The site on this DUF2087 domain-containing protein from Rhodobacterales poses two chemical problems at once: an exposed strand edge whose backbone needs hydrogen-bond partners, and a neighbouring helical surface of greasy side chains. The starting binder, a 70-residue miniprotein, pairs its fifth strand with that edge and lays its first helix against the helices. All structures and changes in binding here are computed, not measured.

Target: MSRDLNALYIADLSAFARTLRDDLTGQGANPPGHQVMLGLIARAAGFRNYQQLRADASPPALSKAVARALRYFDDQGRLTSWPAQTRLQALCLWRFWAGLLPGRDYREAEISDALKDWHLFGDHVLLRRSLIDHRLMTRATDGSWYRRVEQAPPPEALAMIRADLRSRVT

Starting binder: DDEELARELVRLLMRLLGIDEKDAKIRISEDGKRVYIRSKDVRIYIDFKGKFIYILVEEDGYTEFYIFFS

Backbone model:
Amino acid sequence: MSRDLNALYIADLSAFARTLRDDLTGQGANPPGHQVMLGLIARAAGFRNYQQLRADASPPALSKAVARALRYFDDQGRLTSWPAQTRLQALCLWRFWAGLLPGRDYREAEISDALKDWHLFGDHVLLRRSLIDHRLMTRATDGSWYRRVEQAPPPEALAMIRADLRSRVT
Amino acid sequence: DDEELARELVRLLMRLLGIDEKDAKIRISEDGKRVYIRSKDVRIYIDFKGKFIYILVEEDGYTEFYIFFS
């Protein structure tokens, strides 16, 4: 299973939309196939094609903090221990955030089971509470649902996510 | 204007990604600045306040885009 994460900046959303509209007009009525679709996004973003986008897309921000936080994960992407530093804790939590699907309502048991699978030190309650405290997850007052908070990951968070090999929780 | 651009962007992305309106779940925030679209293999989130577009395509793996705009 592969994961391609692309982070890019465009200067002009109107230009993005105009390029996409013009290219889609040339595609006819049917939606494009997957490879054509990737190329259309790349062209709307100002690249020649998807290959150029992949090569020129913002590389992960491999700061010292990211490098240190990544060392807390094993080769299967499980968190082996809880860092003492709050900044490293926050970076680790972004990998759990990315493992949740956007727009999905989860039951508490589903979150707990995912967190149990994603770490090795037996404290999923701490991790669940930390996700909420960092505003990466929200929940109903009565606990009837949990939901990922949609927000733009900062560059260091994108680097943490891009290194993630775990399957998403469906 | 911004509202017209938002509507066009949603339409273009749905056409690009092959999302049929009858098969999609679309949620729009009260202020209209956050749009979430979900279909079988595709998720789109547009945040006009946070100024980014998120696209997830689950076809033989995961392809994700975070497109930041100003």

Each round mutates the working design, the best binder so far. Mutated residues are the binder's, and the partners they touch are the target's.

## Round 1

Y36R+Y54N+E64T alters three strands. Tyr36 lies against Pro102 and Gly103, Tyr54 grazes Pro102 and Arg148, and Glu64 pairs with the target's edge strand while salt-bridging Arg3. The variant is dropped, predicted to bind far worse. No reliable pose emerges, so the damage cannot be traced to one mutation.

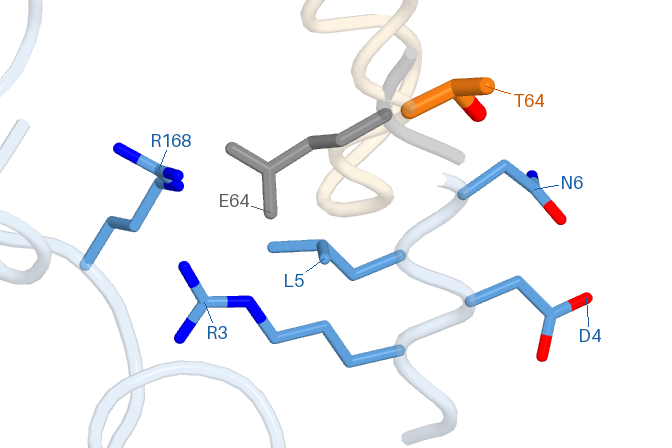
E64T overlaid on the earlier pose near target Arg3 to Asn6, with the old side chain gray, the new orange and target residues blue. In every panel, a dashed line is a polar contact in that particular model; the text counts only contacts that most of the models share.

## Round 2

In Y36R+Y66Q, the additional site is fifth-strand Tyr66, which rests on Leu5 and Pro153. Basically, the pair leaves predicted binding where it was. Arg36 hydrogen-bonds to the Gly103 backbone, while Gln66 keeps the strand pairing and bonds to Arg148 and the Ala98 backbone. Polar contacts may offset the lost aromatic packing. Neither mutation is kept.

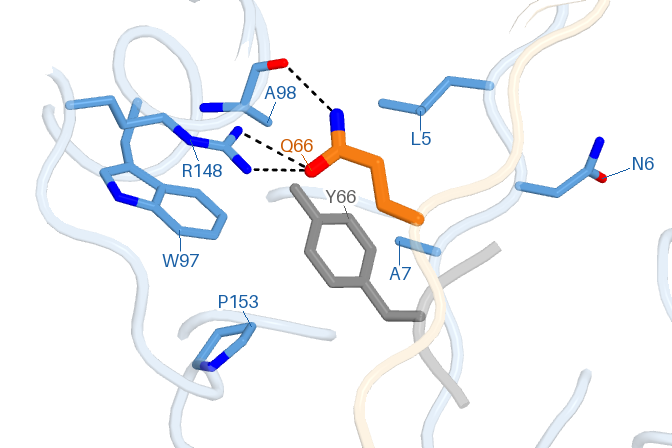
Y66Q with target Leu5, Ala98, Arg148 and Pro153.

## Round 3

R15F+Y36R brings in helical Arg15, which touches Leu24 and hydrogen-bonds to the Gly28 backbone. Predicted affinity is about maintained, and the working design stands. Phe15 spreads over Leu24 and Ala29 to Pro31, plausibly repaying the lost bond, while Arg36 only brushes Gly103.

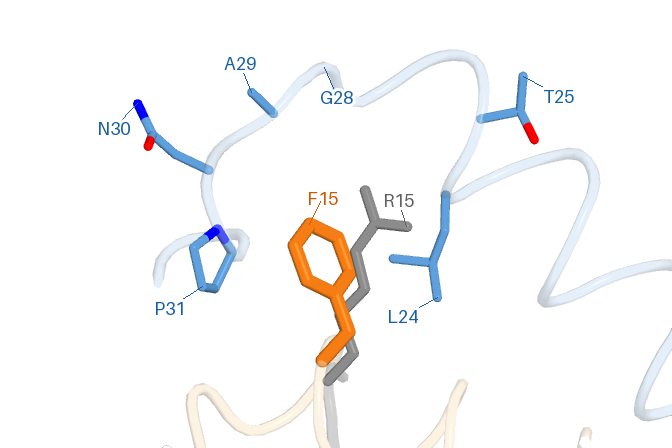
R15F with target Leu24 and Gly28 to Pro31.

## Round 4

Y62N+S70W changes the loops flanking the fifth strand. Tyr62 contacts the target's first four residues, and terminal Ser70 hydrogen-bonds to the Ala11 backbone. The pair is expected to lower affinity sharply and is discarded. The model finds no convincing pose; disturbing both ends of the paired strand may be too much.

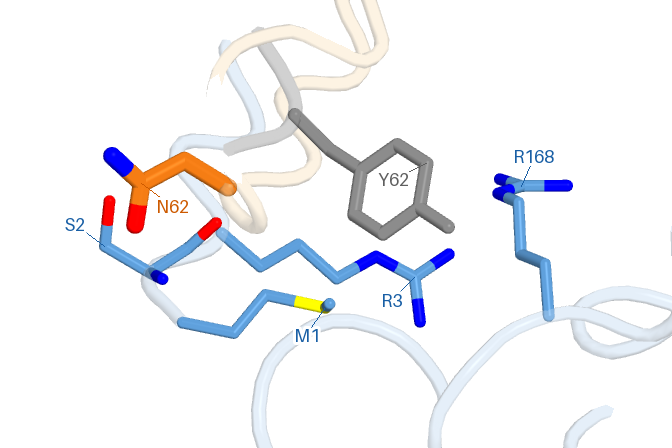
Y62N overlaid on the earlier pose beside target Met1, Ser2 and Arg3.

## Round 5

Y36R+D60E couples the Tyr36 swap with a change at loop residue Asp60, which hardly reaches Ser2. The modelled hold on the target is essentially unchanged, so neither is kept. Arg36 leans on Gly103 and Glu60 finds no lasting partner, suggesting that little rides on this acidic side chain.

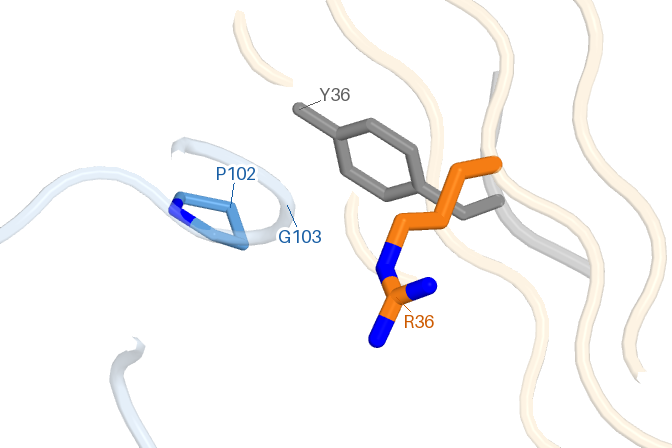
Y36R with target Pro102 and Gly103.

## Round 6

Y54F+Y66Q removes the hydroxyl from Tyr54, at the fringe of Pro102 and Arg148, and replaces the Tyr66 ring on Leu5 and Pro153. This variant is a keeper, predicted to bind better, and becomes the working design. Phe54 now packs against Pro102 and Arg148; Gln66 touches Leu5 and Ala7 and bonds to the Ala98 backbone. A less polar ring may settle more closely against proline, though neither mutation is tested alone.

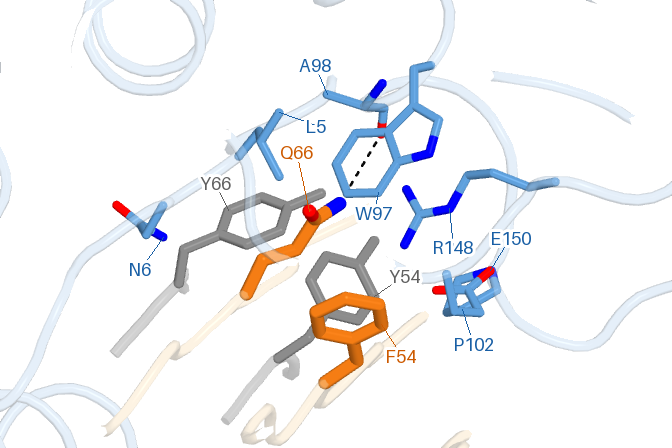
Y54F and Y66Q with target Leu5, Ala98, Pro102 and Arg148.

## Round 7

E8M+R11Q+F69M replaces two helix residues, Glu8, salt-bridged to Arg21, and Arg11, without a steady partner, plus Phe69, whose ring covers Ile10 and Leu13 from the final loop. Basically, the trio pushes predicted binding steeply downward and is dropped. No dependable pose remains. Losing the charge pair, the ring or both could be responsible.

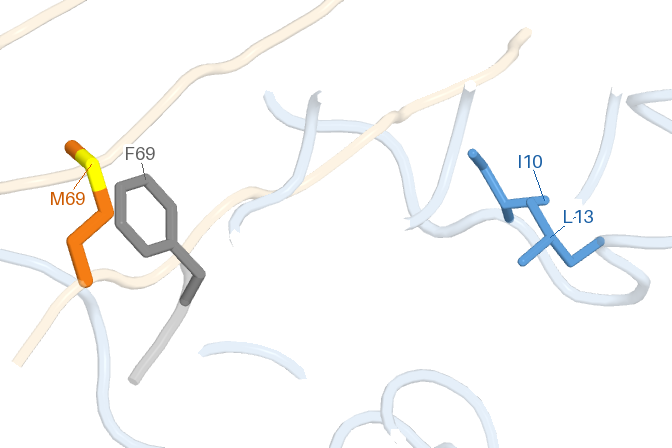
F69M with target Ile10 and Leu13.

## Round 8

L9F+L16E+I55L alters helical Leu9, against Leu13 and Phe16; helical Leu16, nestled among Leu20, Leu24, Met37, Leu40 and Ile41; and strand residue Ile55, which skims Ile41. Computed affinity decreases greatly, and the set is rejected. The pose becomes uncertain. Glu16 is my suspect, since burying a carboxylate among hydrocarbons is costly, but it is not isolated.

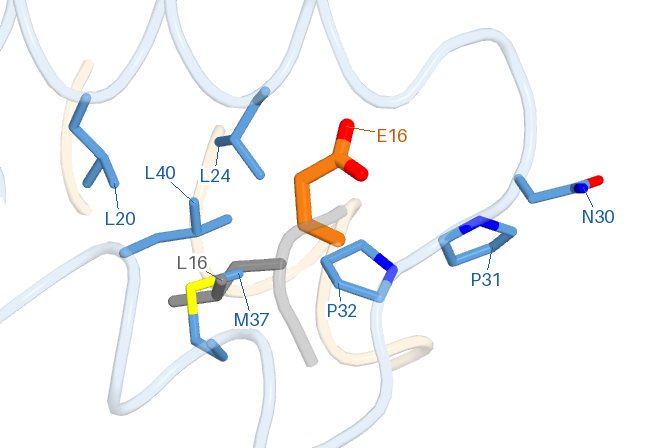
L16E with target Leu20, Leu24, Met37 and Leu40.

## Round 9

L56V+F65Y shortens fourth-strand Leu56, which lies on Leu101 and Pro102, and adds a hydroxyl to fifth-strand Phe65, lodged among Asn6, Leu38, Ile41 and Tyr50. These mutations are expected to lower affinity substantially and are not kept. Val56 loses steady contact, and Tyr65 trades Tyr50 for Leu8. Probably valine cannot reach, the hydroxyl suits this largely nonpolar pocket poorly, or both.

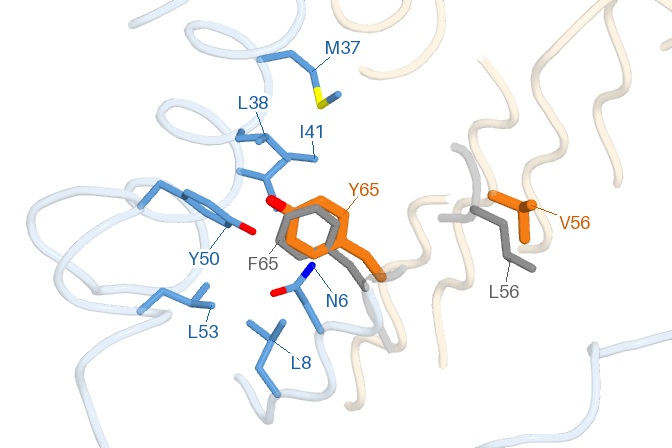
F65Y and L56V with target Asn6, Leu38, Ile41 and Tyr50.

## Round 10

Y62G+E64T removes the Tyr62 ring, now against Arg3 and Leu101, and the Glu64 salt bridge to Arg3. The predicted hold tightens, and both mutations join the working design. Gly62 makes backbone hydrogen bonds with Arg3 and Asp4, and Thr64 retains those with Asp4 and Asn6. Glycine's flexibility and threonine's preference for strands may ease the pairing. E64T evidently need not cause the collapse seen in round 1.

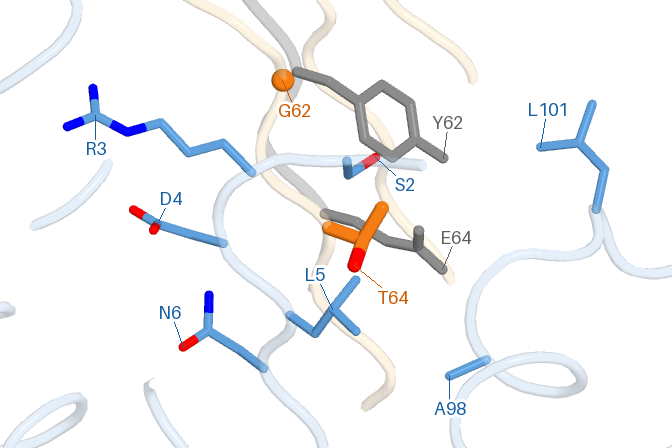
Y62G and E64T with target Arg3 to Asn6 and Leu101.

## Round 11

L16E+I53Y+F54Y revisits Leu16 in its hydrophobic pocket and changes two fourth-strand residues: Ile53, on Phe16, and Phe54, on Leu101 and Pro102. The variant is predicted to bind far worse and is dropped. No trustworthy pose is found. A second collapse with Glu16 strengthens the suspicion of buried charge, although both tyrosines also bring hydroxyls to nonpolar contacts.

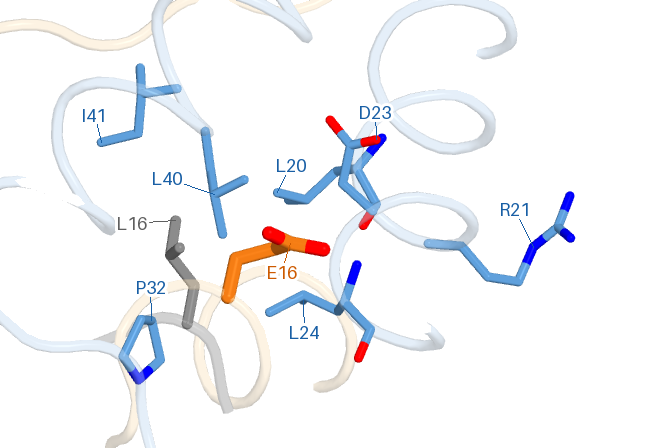
L16E overlaid on the earlier pose among target Leu20, Leu24, Leu40 and Ile41.

## Round 12

V57P+D60N changes fourth-strand Val57, which touches Met37, and Asp60, now just brushing Arg3. Basically, the pair pushes predicted binding downward and is set aside. Pro57 leaves Met37, Asn60 stays marginal, and the binder's Gly61 loses its backbone bond to Arg3. Proline, lacking an amide hydrogen, may distort the strand and the following turn.

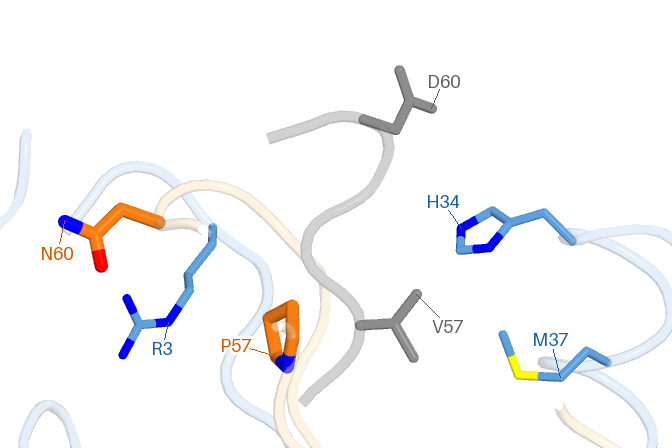
V57P and D60N with target Arg3, His34 and Met37.

## Round 13

F48H+F54T replaces two phenylalanines: loop residue Phe48, on Leu13, and Phe54, on Leu101 and Pro102. Predicted affinity decreases markedly, so both phenylalanines stay. The binder shifts, His48 has no stable partner, and Thr54 retains only Pro102. Smaller, more polar side chains probably cover these greasy patches less well.

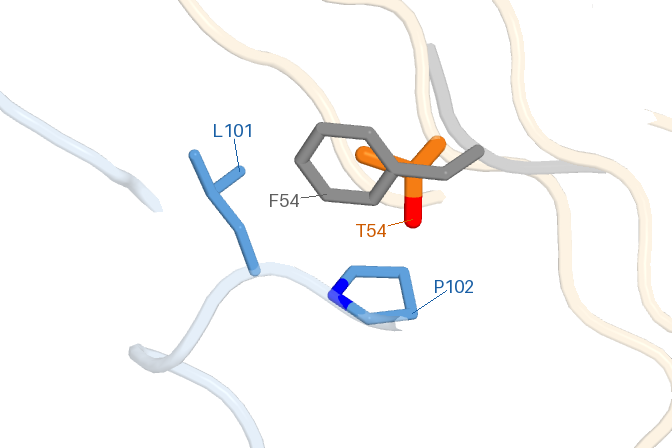
F54T with target Leu101 and Pro102.

## Round 14

Y45I+V57W+S70W changes third-strand Tyr45, over Pro102 and Gly103, along with Val57 on Met37 and Ser70 at the Ala11 backbone. The combination is expected to lower affinity severely and is discarded. There is no credible pose to inspect. Two tryptophans could crowd the interface, and Trp70 also features in round 4, but neither round isolates it.

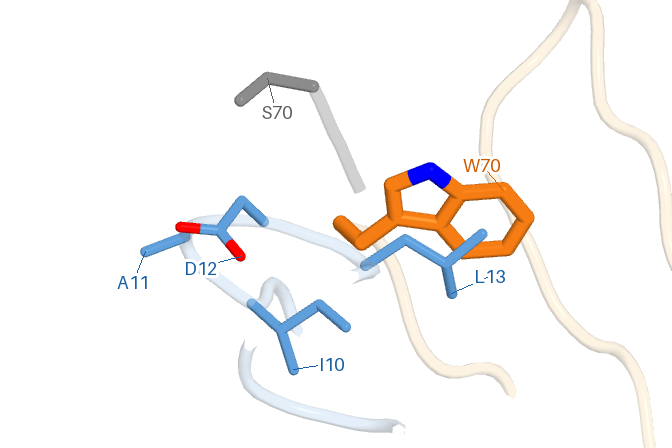
S70W overlaid on the earlier pose beside target Ile10 to Leu13.

## Round 15

D23N+Y36R+F69W alters Asp23, a loop residue with no regular partner; Tyr36, now touching only Gly103; and Phe69, on Ile10 and Leu13. The computed hold tightens, and all three are carried forward. Asn23 stays unengaged, Arg36 bonds to the backbones of Pro102 and Gly103, and Trp69 covers the same two partners, though the binder's Ser70 lets go of Ala11. The broader ring or the new bonds may help; earlier Y36R variants brought no predicted gain, so credit remains uncertain.

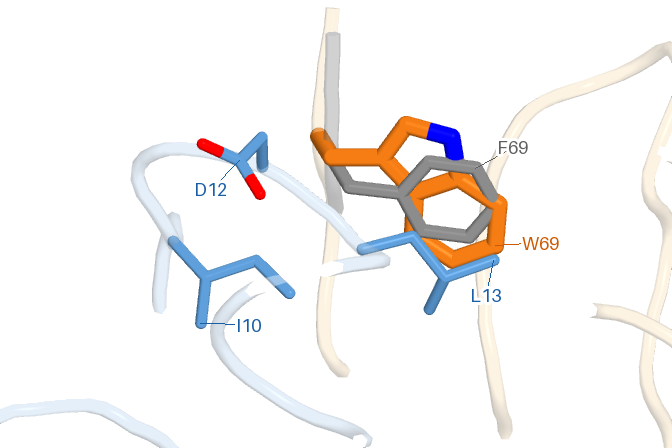
F69W with target Ile10, Asp12 and Leu13.

## Round 16

R15L+Y45F replaces Arg15, hydrogen-bonded to the Gly28 backbone, and trims the hydroxyl from Tyr45, over Pro102 and Gly103. The variant is dropped, predicted to bind worse. Leu15 only grazes Leu24, Pro31 and Pro32, and Phe45 loses Gly103. Unlike phenylalanine in round 3, leucine seems to give up the hydrogen bond without compensating packing, though either mutation could contribute.

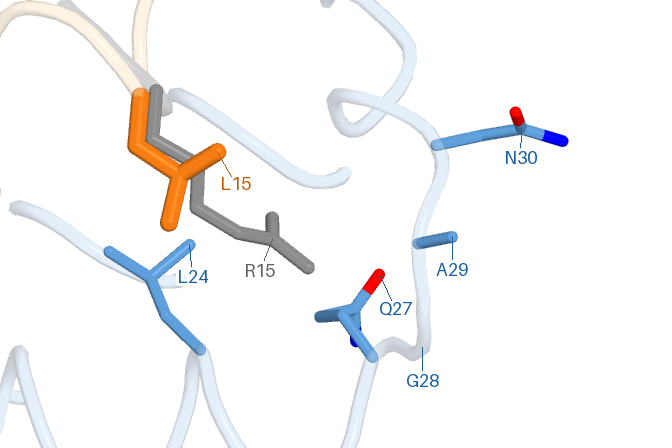
R15L with target Leu24 and Gln27 to Asn30.

## What the target wants

The best design comes from round 15. It carries D23N+Y36R+Y54F+Y62G+E64T+Y66Q+F69W and is predicted to bind far better than the start, with a confidently modelled interface.

Final binder: DDEELARELVRLLMRLLGIDEKNAKIRISEDGKRVRIRSKDVRIYIDFKGKFIFILVEEDGGTTFQIFWS

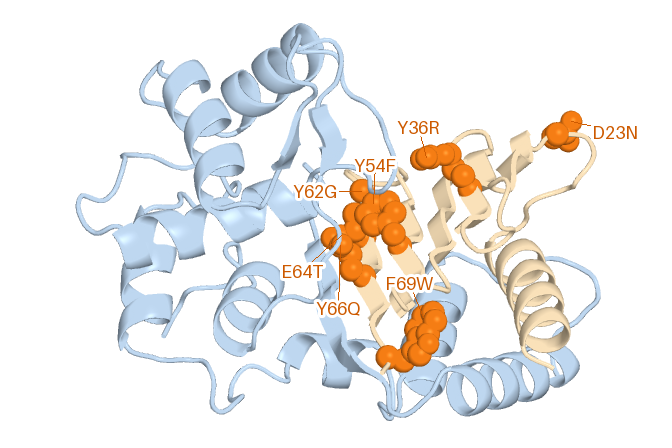
The final complex, with the target pale blue, the binder pale orange and side chains that differ from the start as orange spheres.

The predictions favor unbroken backbone pairing between binder residues 61 to 68 and target Arg3 to Ile10, with small residues at binder positions 62 and 64 and glutamine at 66, reaching target Ala98 and Arg148. Around this they favor hydrophobic cover: binder Leu5, Leu9, Leu12, Leu16, Val57, Phe65 and Ile67 against the target's helices, Phe48 and Trp69 on its Leu13, and Tyr45 and Phe54 on its Leu101 to Gly103 loop. At the rim, the best design keeps binder Glu8 opposite target Arg21 and offers Arg15 and Arg36 to exposed backbone.

The changes to avoid, all inferred from combined mutations, are charge at binder position 16, a hydroxyl at 65, small polar replacements at 48 or 54, shortening at 56, proline at 57 and tryptophan at 70.